# Editing a nanobody against a cysteine hydrolase

A lysine, long and positively charged, marks this site on a cysteine hydrolase from a Tissierellia bacterium, sharing a loop with a phenylalanine and a tyrosine. All structures and outcomes here came from a structural model and remain plausible but untested predictions.

Target sequence: MLFAIDLQNDYFDPKGKFYIPSAEGIKKRLVDRLQRAVDTGEIIAYTKNIYPEDEYRERSAEVIQWAEDIYPAFKALLRQAEKFEKIHYGIAPEEALKFRTKFEHRKADYESIEFIGVETNVCVLSNVIIVQNIFPDSGLKISPERTAASDPELHRQAINTLAGLKVEVLTHES

Starting nanobody: QVQLVESGGGLVQVGGSLRLSCVVSGSISYLRAMGWYRQAPGKRREMVADINVQGNTDYAGSVKGRFTISRDNAKKTSYLQMNNVKPEDTGVYYCRLEGPFSYWGQGTQVTVSS

Predicted starting complex, target first:
Amino acid sequence: MLFAIDLQNDYFDPKGKFYIPSAEGIKKRLVDRLQRAVDTGEIIAYTKNIYPEDEYRERSAEVIQWAEDIYPAFKALLRQAEKFEKIHYGIAPEEALKFRTKFEHRKADYESIEFIGVETNVCVLSNVIIVQNIFPDSGLKISPERTAASDPELHRQAINTLAGLKVEVLTHES
Amino acid sequence: QVQLVESGGGLVQVGGSLRLSCVVSGSISYLRAMGWYRQAPGKRREMVADINVQGNTDYAGSVKGRFTISRDNAKKTSYLQMNNVKPEDTGVYYCRLEGPFSYWGQGTQVTVSS
């Protein structure tokens, strides 16, 4: 399984409020990894951060809708993927139960789970830990080359923390 | 430790101009959006302007065309140029470093007098 975290306009488009400049350097690697999952029939799931109503008061509804939308380069590749919406860093207990119920029936669907997306030390870190509790026997994987954060030091610290939690750190990915 | 320090507030006449500055210090990356917010007595804090790391800006309708936000990433500083000020622009102005956790300055008073 490939679990993509928050591949949205607000983080990936230079006009996004929360644009992550280091996410620019991972876009092609994300497209290539998603395309490989589609081509091989690997299950894809993804999160989508949804802004609460009080965030709406600071930005127009049109801007919020665009900000929440999947960045165009990824949109077609996620067309058949399972969506998990969230308003916090990690998916809520209801979405976590949905995740378990959706994927628990086939060991091949959850025996290996790779996490990609943004931000490494925030939403990526949070959802890795949540999924580890859902499927404690899964081989969880993360690639420094397919994740990004606005703070490069926190990116490294999050990768190191996850390595200490039995998450495999992938290297030399192309 | 992240600290935000606003400066440049004070008394300004209606129709006048004032420039606010916000310097960010500490061990956090400045590769984040920055914003200016204001609070008048008895009112809620409201967004005035924000600017992302690429220099893309957004403004409240009440200040559009009069105020300009800018940033200098080398100096870790955000600026709010306030032109043609009105009495309703009176309040405490706060800068904000946006992100998963927001950081706020202590504020600087702006008073528009006739």

Numbering runs sequentially along each chain, not by an antibody scheme. Each round edited the nanobody that was best so far, called the reference, and was compared with it. At the start, the binder's Ala33, Asp50, Asn52 and Glu98 surrounded that lysine, target Lys17.

## Round 1: Asp50 to Val, Asn56 to His, Arg96 to Gln

Predicted affinity fell with Asp50 to Val, Asn56 to His and Arg96 to Gln, and no reliable pose emerged. Asp50 had formed a salt bridge with target Lys17, which valine cannot do, and Asn56 had rested against target Lys15. Any of the edits could have been responsible.

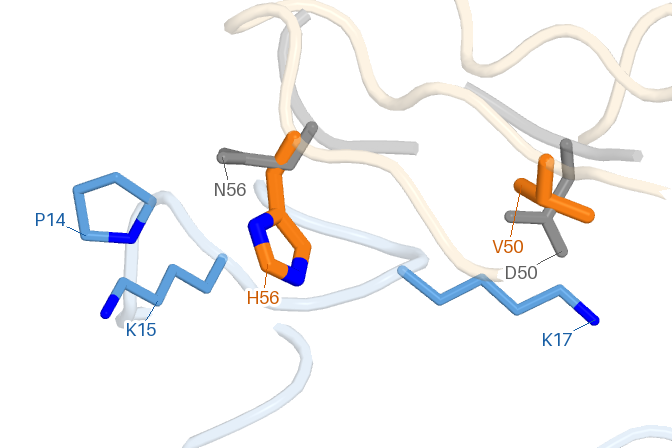
Asn56 to His and Asp50 to Val near target Pro14, Lys15 and Lys17, with old side chains gray, new ones orange and target residues blue. Dashes in these pictures mark polar contacts in a single prediction; only those that persist from model to model count as bonds in the text.

## Round 2: Gly99 to Leu, Pro100 to Arg

With Gly99 to Leu and Pro100 to Arg in CDR3, computed binding dropped sharply and placement became uncertain. Pro100 had lain against target Tyr89 and Val122, and Gly99 had grazed target Phe18. Replacing both glycine and proline may have reshaped the loop.

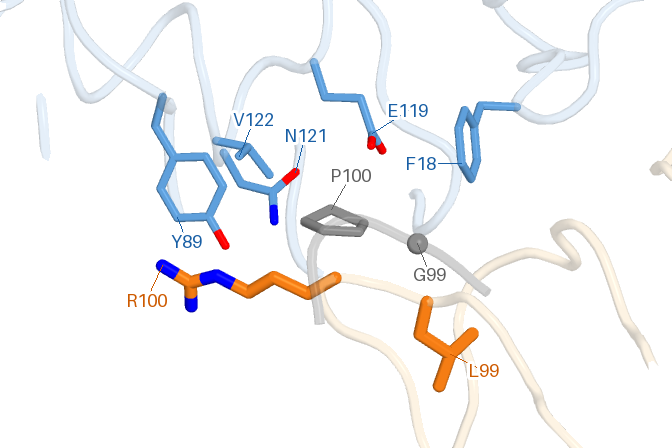
Pro100 to Arg and Gly99 to Leu, overlaid on the earlier pose, near target Phe18, Tyr89 and Val122.

## Round 3: Arg96 to His

Arg96 to His was predicted to be harmful, leaving no dependable pose. This CDR3 arginine had no stable target contact, so the contacts did not explain the loss.

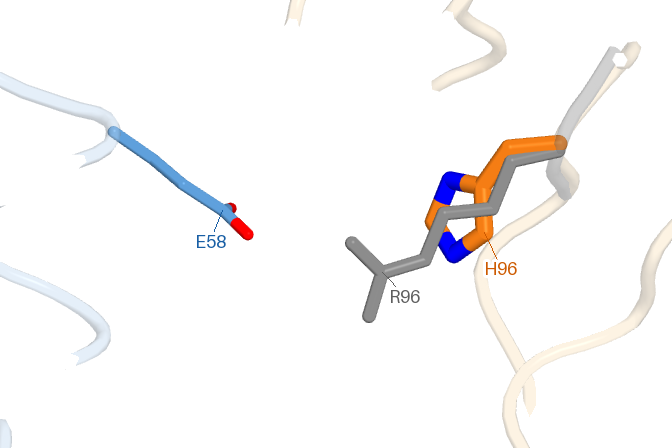
Arg96 to His, overlaid on the earlier pose, near target Glu58.

## Round 4: Ser27 to Asp, Arg32 to Gln, Arg96 to Tyr

The modelled interaction got much weaker after Ser27 to Asp, Arg32 to Gln and Arg96 to Tyr, and the binder could not be placed reliably. Only Arg32 had consistently reached the target, brushing its Ser150. Every variant lacking Arg96 had now lost ground, suggesting an indirect role for its charge or shape.

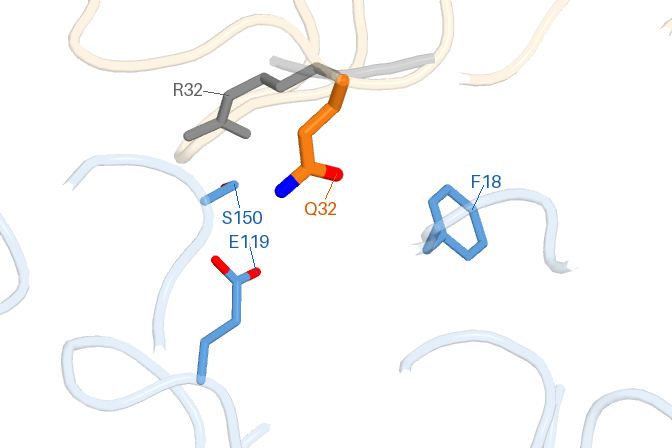
Arg32 to Gln, overlaid on the earlier pose, near target Phe18, Glu119 and Ser150.

## Round 5: Asn56 to Tyr

Asn56 to Tyr in CDR2 raised predicted affinity greatly and became the reference. Asparagine had touched target Lys15, whereas tyrosine covered target Pro14 too, its flat ring probably suiting the proline ring and the lysine's carbon chain.

Binder Gln54 lost contact with that proline. In the framework, binder Tyr37 and Arg45 reached the target's own Tyr56, and Tyr37 also met target Glu58.

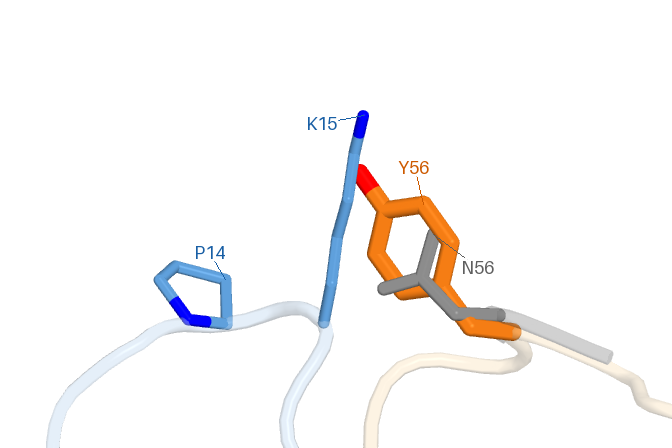
Asn56 to Tyr beside target Pro14 and Lys15.

## Round 6: Glu98 to Gln, Pro100 to Tyr

Computed binding went down with Glu98 to Gln and Pro100 to Tyr. Position 98 kept target Phe18 but lost its packing and salt bridge with target Lys17. Position 100 kept target Val122 but lost its packing and backbone hydrogen bond with target Tyr89. The framework also let go of target Tyr56.

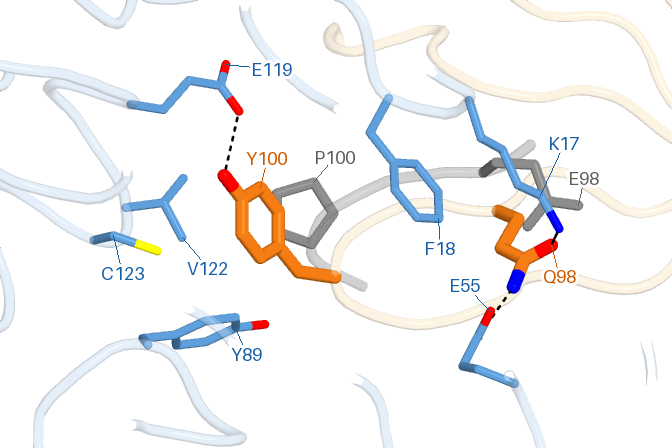
Pro100 to Tyr and Glu98 to Gln near target Lys17, Phe18, Tyr89 and Val122.

## Round 7: Gln54 to Val, Glu98 to Gln

Gln54 to Val with Glu98 to Gln left predicted affinity about level, so the reference stayed. Valine kept target Tyr19 and added target Pro14, which binder Tyr56 released. Gln98 offered target Lys17 a hydrogen bond in place of the salt bridge, and binder Arg96 now lay near that like-charged lysine.

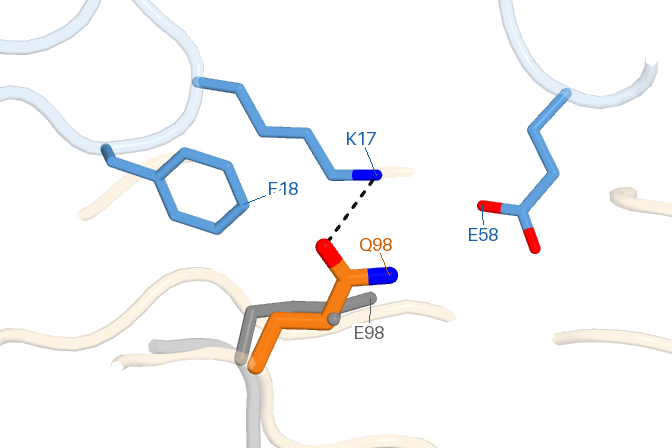
Glu98 to Gln near target Lys17, Phe18 and Glu58.

## Round 8: Glu98 to Gln

Alone, Glu98 to Gln weakened the modelled interaction. Glutamine still lay against target Lys17 and Phe18 and hydrogen-bonded to the lysine, but the salt bridge and framework contacts with target Tyr56 were gone. Removing a like charge near target Glu58 apparently did not compensate. By comparison, Val54 seemed to have offset this cost in round 7.

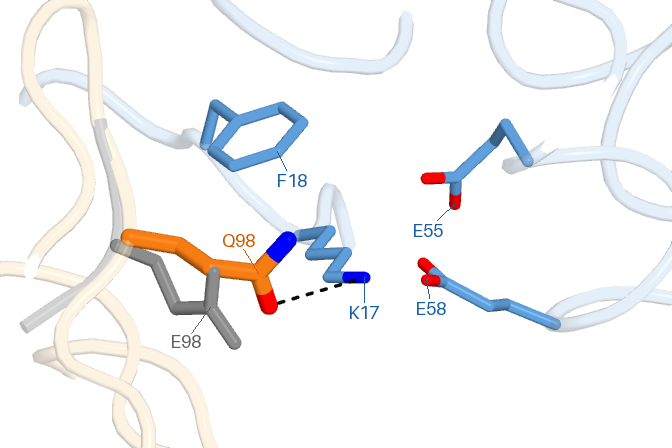
Glu98 to Gln among target Lys17, Phe18, Glu55 and Glu58.

## Round 9: Ala33 to Val, Asp58 to Gly, Pro100 to Tyr

Predicted affinity rose with Ala33 to Val, Asp58 to Gly and Pro100 to Tyr, and all three were carried forward. The pose shifted. Position 100 left target Tyr89, and its new ring settled among target Glu119, Asn121, Val122, Ser150, Asp151 and Leu154. It hydrogen-bonded to that glutamate and to the backbone of the serine and aspartate, a setting suited to a ring with a polar tip.

In CDR1, Val33 added target Phe18 to alanine's contact with target Lys17, and binder Arg32 also engaged that phenylalanine. Gly58 gave up a faint contact with target Glu58. No edit could take sole credit, and Tyr100 had not found this pocket in round 6.

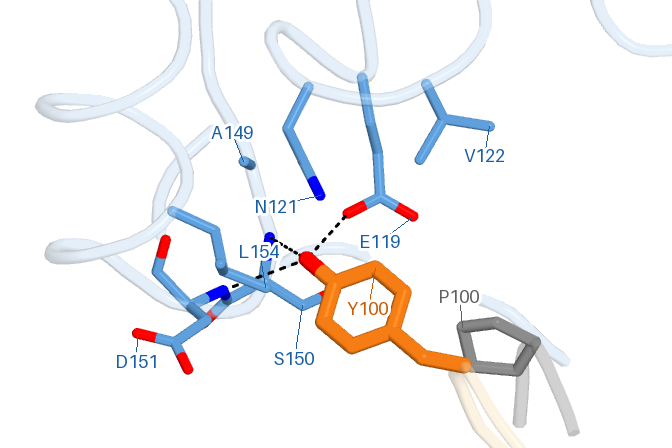
Pro100 to Tyr, with the old binder overlaid on the new pose, among target Glu119, Asn121, Val122, Ser150, Asp151 and Leu154.

## Round 10: Gly58 to Asp, Glu98 to Gln

Gly58 to Asp and Glu98 to Gln were together predicted to be harmless, but brought no gain and were not kept. Asp58 only skimmed target Glu58 and Arg59. Gln98 again traded the salt bridge with target Lys17 for a hydrogen bond. Relief of repulsion from target Glu55 and Glu58 may have balanced the trade in this pose.

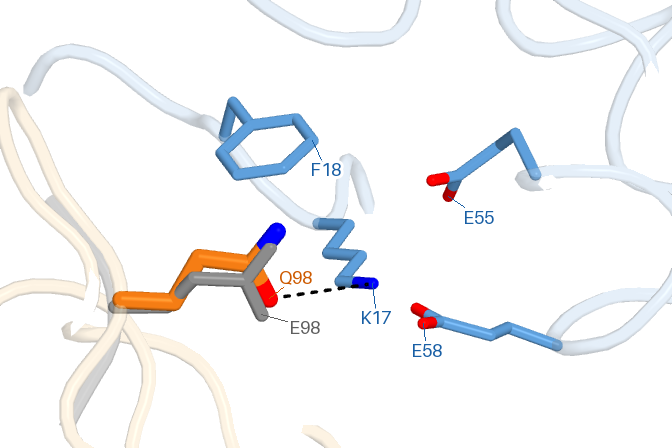
Glu98 to Gln near target Lys17, Phe18, Glu55 and Glu58.

## Round 11: Asp50 to Pro, Val53 to Ile, Tyr56 to Arg

Asp50 to Pro, Val53 to Ile and Tyr56 to Arg sent computed binding far down, without a trustworthy pose. Proline removed an acidic partner of target Lys17, isoleucine enlarged the residue that had touched target Pro21, and arginine put positive charge where a ring had met target Lys15. Their effects could not be separated.

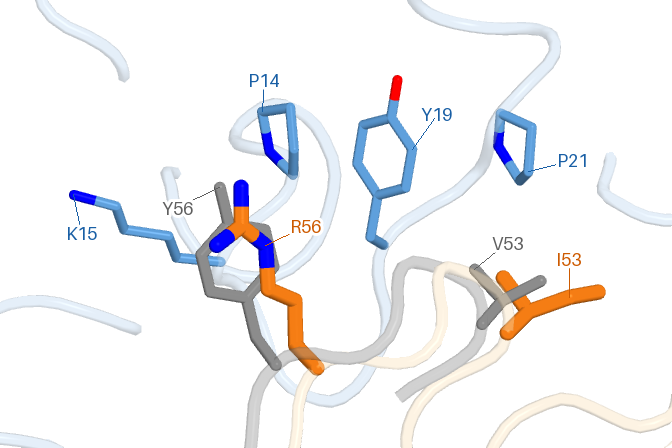
Val53 to Ile and Tyr56 to Arg near target Pro14, Lys15, Tyr19 and Pro21.

## Round 12: Tyr30 to Arg, Asn52 to Ile

Tyr30 to Arg with Asn52 to Ile was predicted to be very harmful, and the pose was unresolved. Tyr30 had leaned on target Ser150. Asn52 had hydrogen-bonded to the backbone of target Pro14 and Gly16, which isoleucine's side chain cannot do, offering one likely cause.

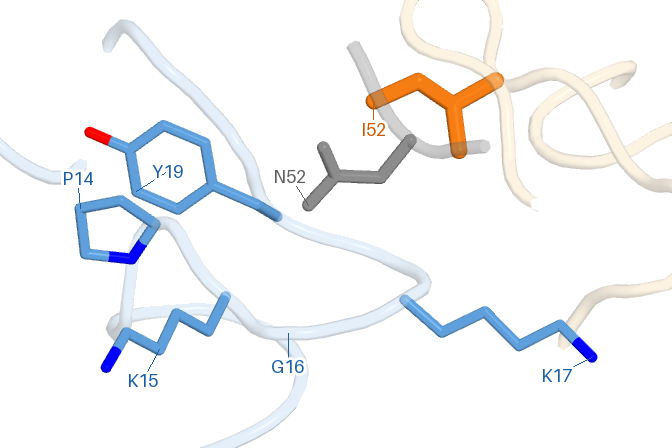
Asn52 to Ile beside target Pro14, Gly16 and Lys17.

## Round 13: Tyr30 to Leu, Tyr100 to Lys

After Tyr30 to Leu and Tyr100 to Lys, predicted affinity fell steeply and no pose was convincing. Both rings beside target Ser150 were gone. Lysine could in principle pair with target Glu119, but its thin, flexible chain probably could not fill the pocket.

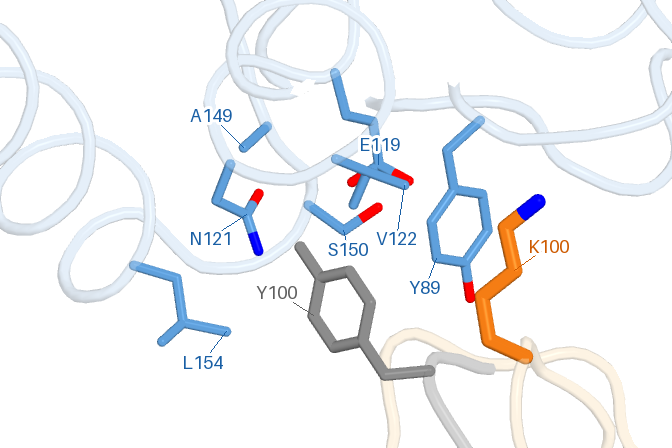
Tyr100 to Lys near target Glu119, Asn121, Val122, Ser150 and Leu154.

## Round 14: Arg32 to Gly, Gln54 to Val

Arg32 to Gly and Gln54 to Val strengthened the modelled interaction, giving a new reference. Glycine surrendered the arginine's salt bridge with target Glu119 and its hydrogen bonds to target Ser150 and the Phe18 backbone. Val54 touched target Pro14 and Tyr19, as glutamine had, while binder Tyr56 lost the proline.

The contacts did not explain the gain. A compact nonpolar residue may have suited those rings, as round 7 hinted, but neither edit was tested alone.

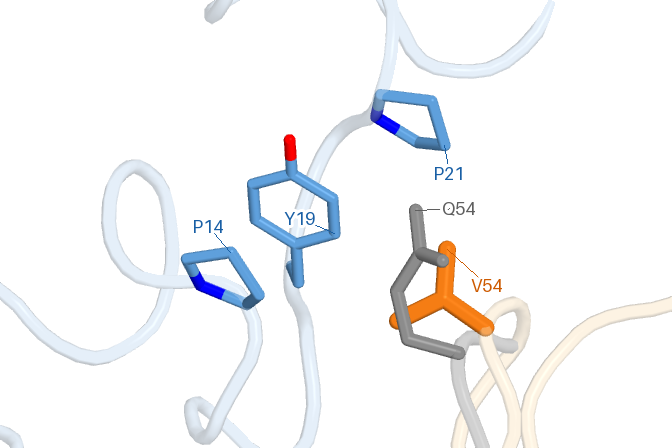
Gln54 to Val near target Pro14, Tyr19 and Pro21.

## Round 15: Tyr56 to Leu, Tyr100 to Phe

Computed binding went down heavily with Tyr56 to Leu and Tyr100 to Phe, leaving placement in doubt. Leucine removed the ring beside target Lys15. Phenylalanine kept a ring but lacked the hydroxyl for hydrogen bonding in the pocket by target Glu119. Either loss could have mattered.

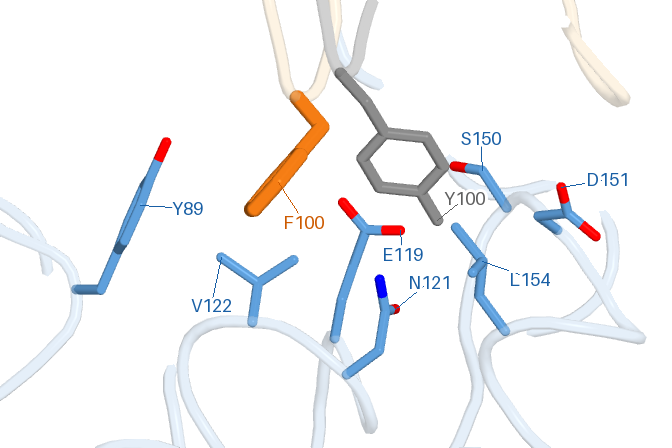
Tyr100 to Phe among target Glu119, Asn121, Val122, Ser150, Asp151 and Leu154.

## Round 16: Ser29 to Asn

Ser29 to Asn in CDR1 made little difference to predicted affinity and was not retained. Serine's hydrogen bond to target Asp151 gave way to a glancing contact, suggesting that this bond contributed little.

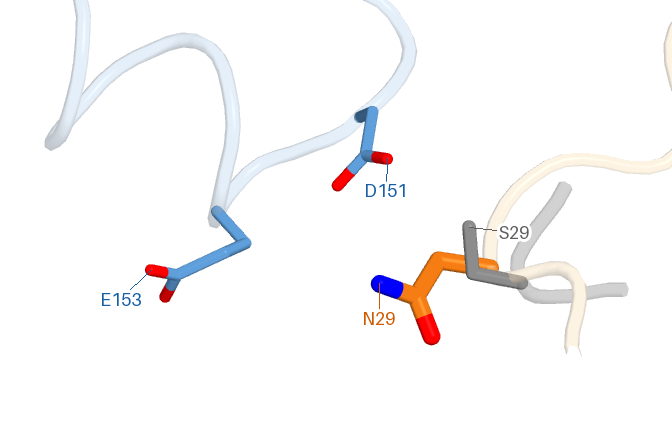
Ser29 to Asn near target Asp151 and Glu153.

## Round 17: Asn52 to Met, Val53 to Phe

The modelled interaction became far weaker with Asn52 to Met and Val53 to Phe, and no firm pose was found. Methionine could not reproduce the amide's hydrogen bonds to the backbone of target Pro14 and Gly16, and phenylalanine may have been too bulky beside target Pro21.

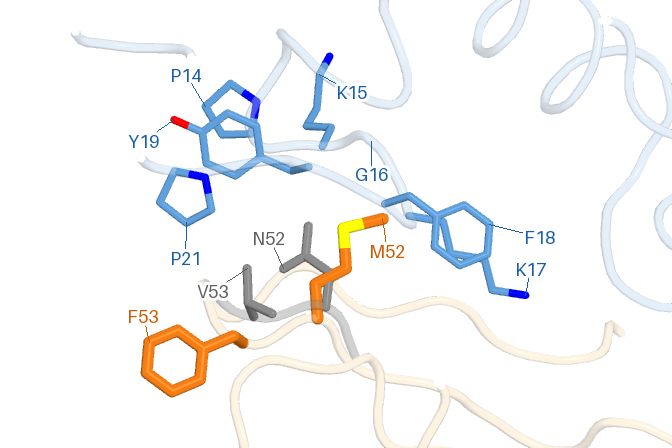
Asn52 to Met and Val53 to Phe, overlaid on the earlier pose, near target Pro14, Gly16, Lys17 and Pro21.

## Round 18: Val53 to Leu, Tyr56 to Arg

Val53 to Leu and Tyr56 to Arg lowered predicted affinity substantially. Leucine still met target Pro21, but arginine only grazed target Pro14 and Lys15, perhaps repelled by the lysine. Binder Met47, Asn52 and Val54 lost their packing against target Glu58, Lys17 and Pro14, respectively.

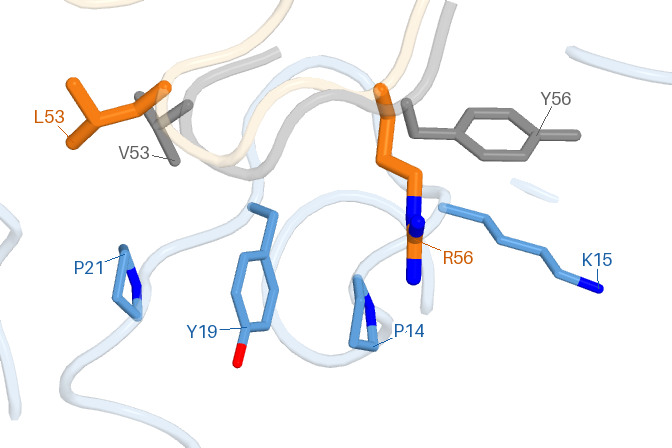
Tyr56 to Arg and Val53 to Leu near target Pro14, Lys15, Tyr19 and Pro21.

## The final design

The round 14 design was best overall, with a confidently modelled interface and far higher predicted affinity than the start. It carried Arg32 to Gly, Ala33 to Val, Gln54 to Val, Asn56 to Tyr, Asp58 to Gly and Pro100 to Tyr.

Final nanobody: QVQLVESGGGLVQVGGSLRLSCVVSGSISYLGVMGWYRQAPGKRREMVADINVVGYTGYAGSVKGRFTISRDNAKKTSYLQMNNVKPEDTGVYYCRLEGYFSYWGQGTQVTVSS

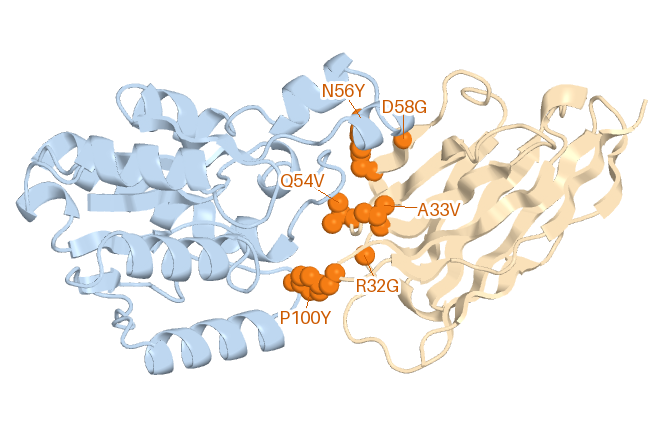
The final complex, with the target pale blue, the binder pale orange and side chains that differ from the start as orange spheres.

## What this target wants

The predictions favored surrounding target Lys17 with acids at binder positions 50 and 98, although glutamine at 98 was tolerated in some combinations. They also favored asparagine at 52 to bond with that loop's backbone, and valines at 33, 53 and 54 against target Phe18, Pro21, and Pro14 with Tyr19, respectively.

Tyrosine at binder position 56, beside target Lys15, gave the clearest single predicted gain. Tyrosine at 100 supplied both bulk and hydrogen bonds in the pocket by target Glu119, supported by binder Tyr30 at target Ser150. Binder Arg96 appeared worth keeping, and in the final model it formed a salt bridge with target Glu58.

The predictions argued against replacing those tyrosines, especially with positive residues, against nonpolar residues at 50 or 52, and against extra bulk at 53. These warnings came from combined edits, so the blame on any one position remained an inference.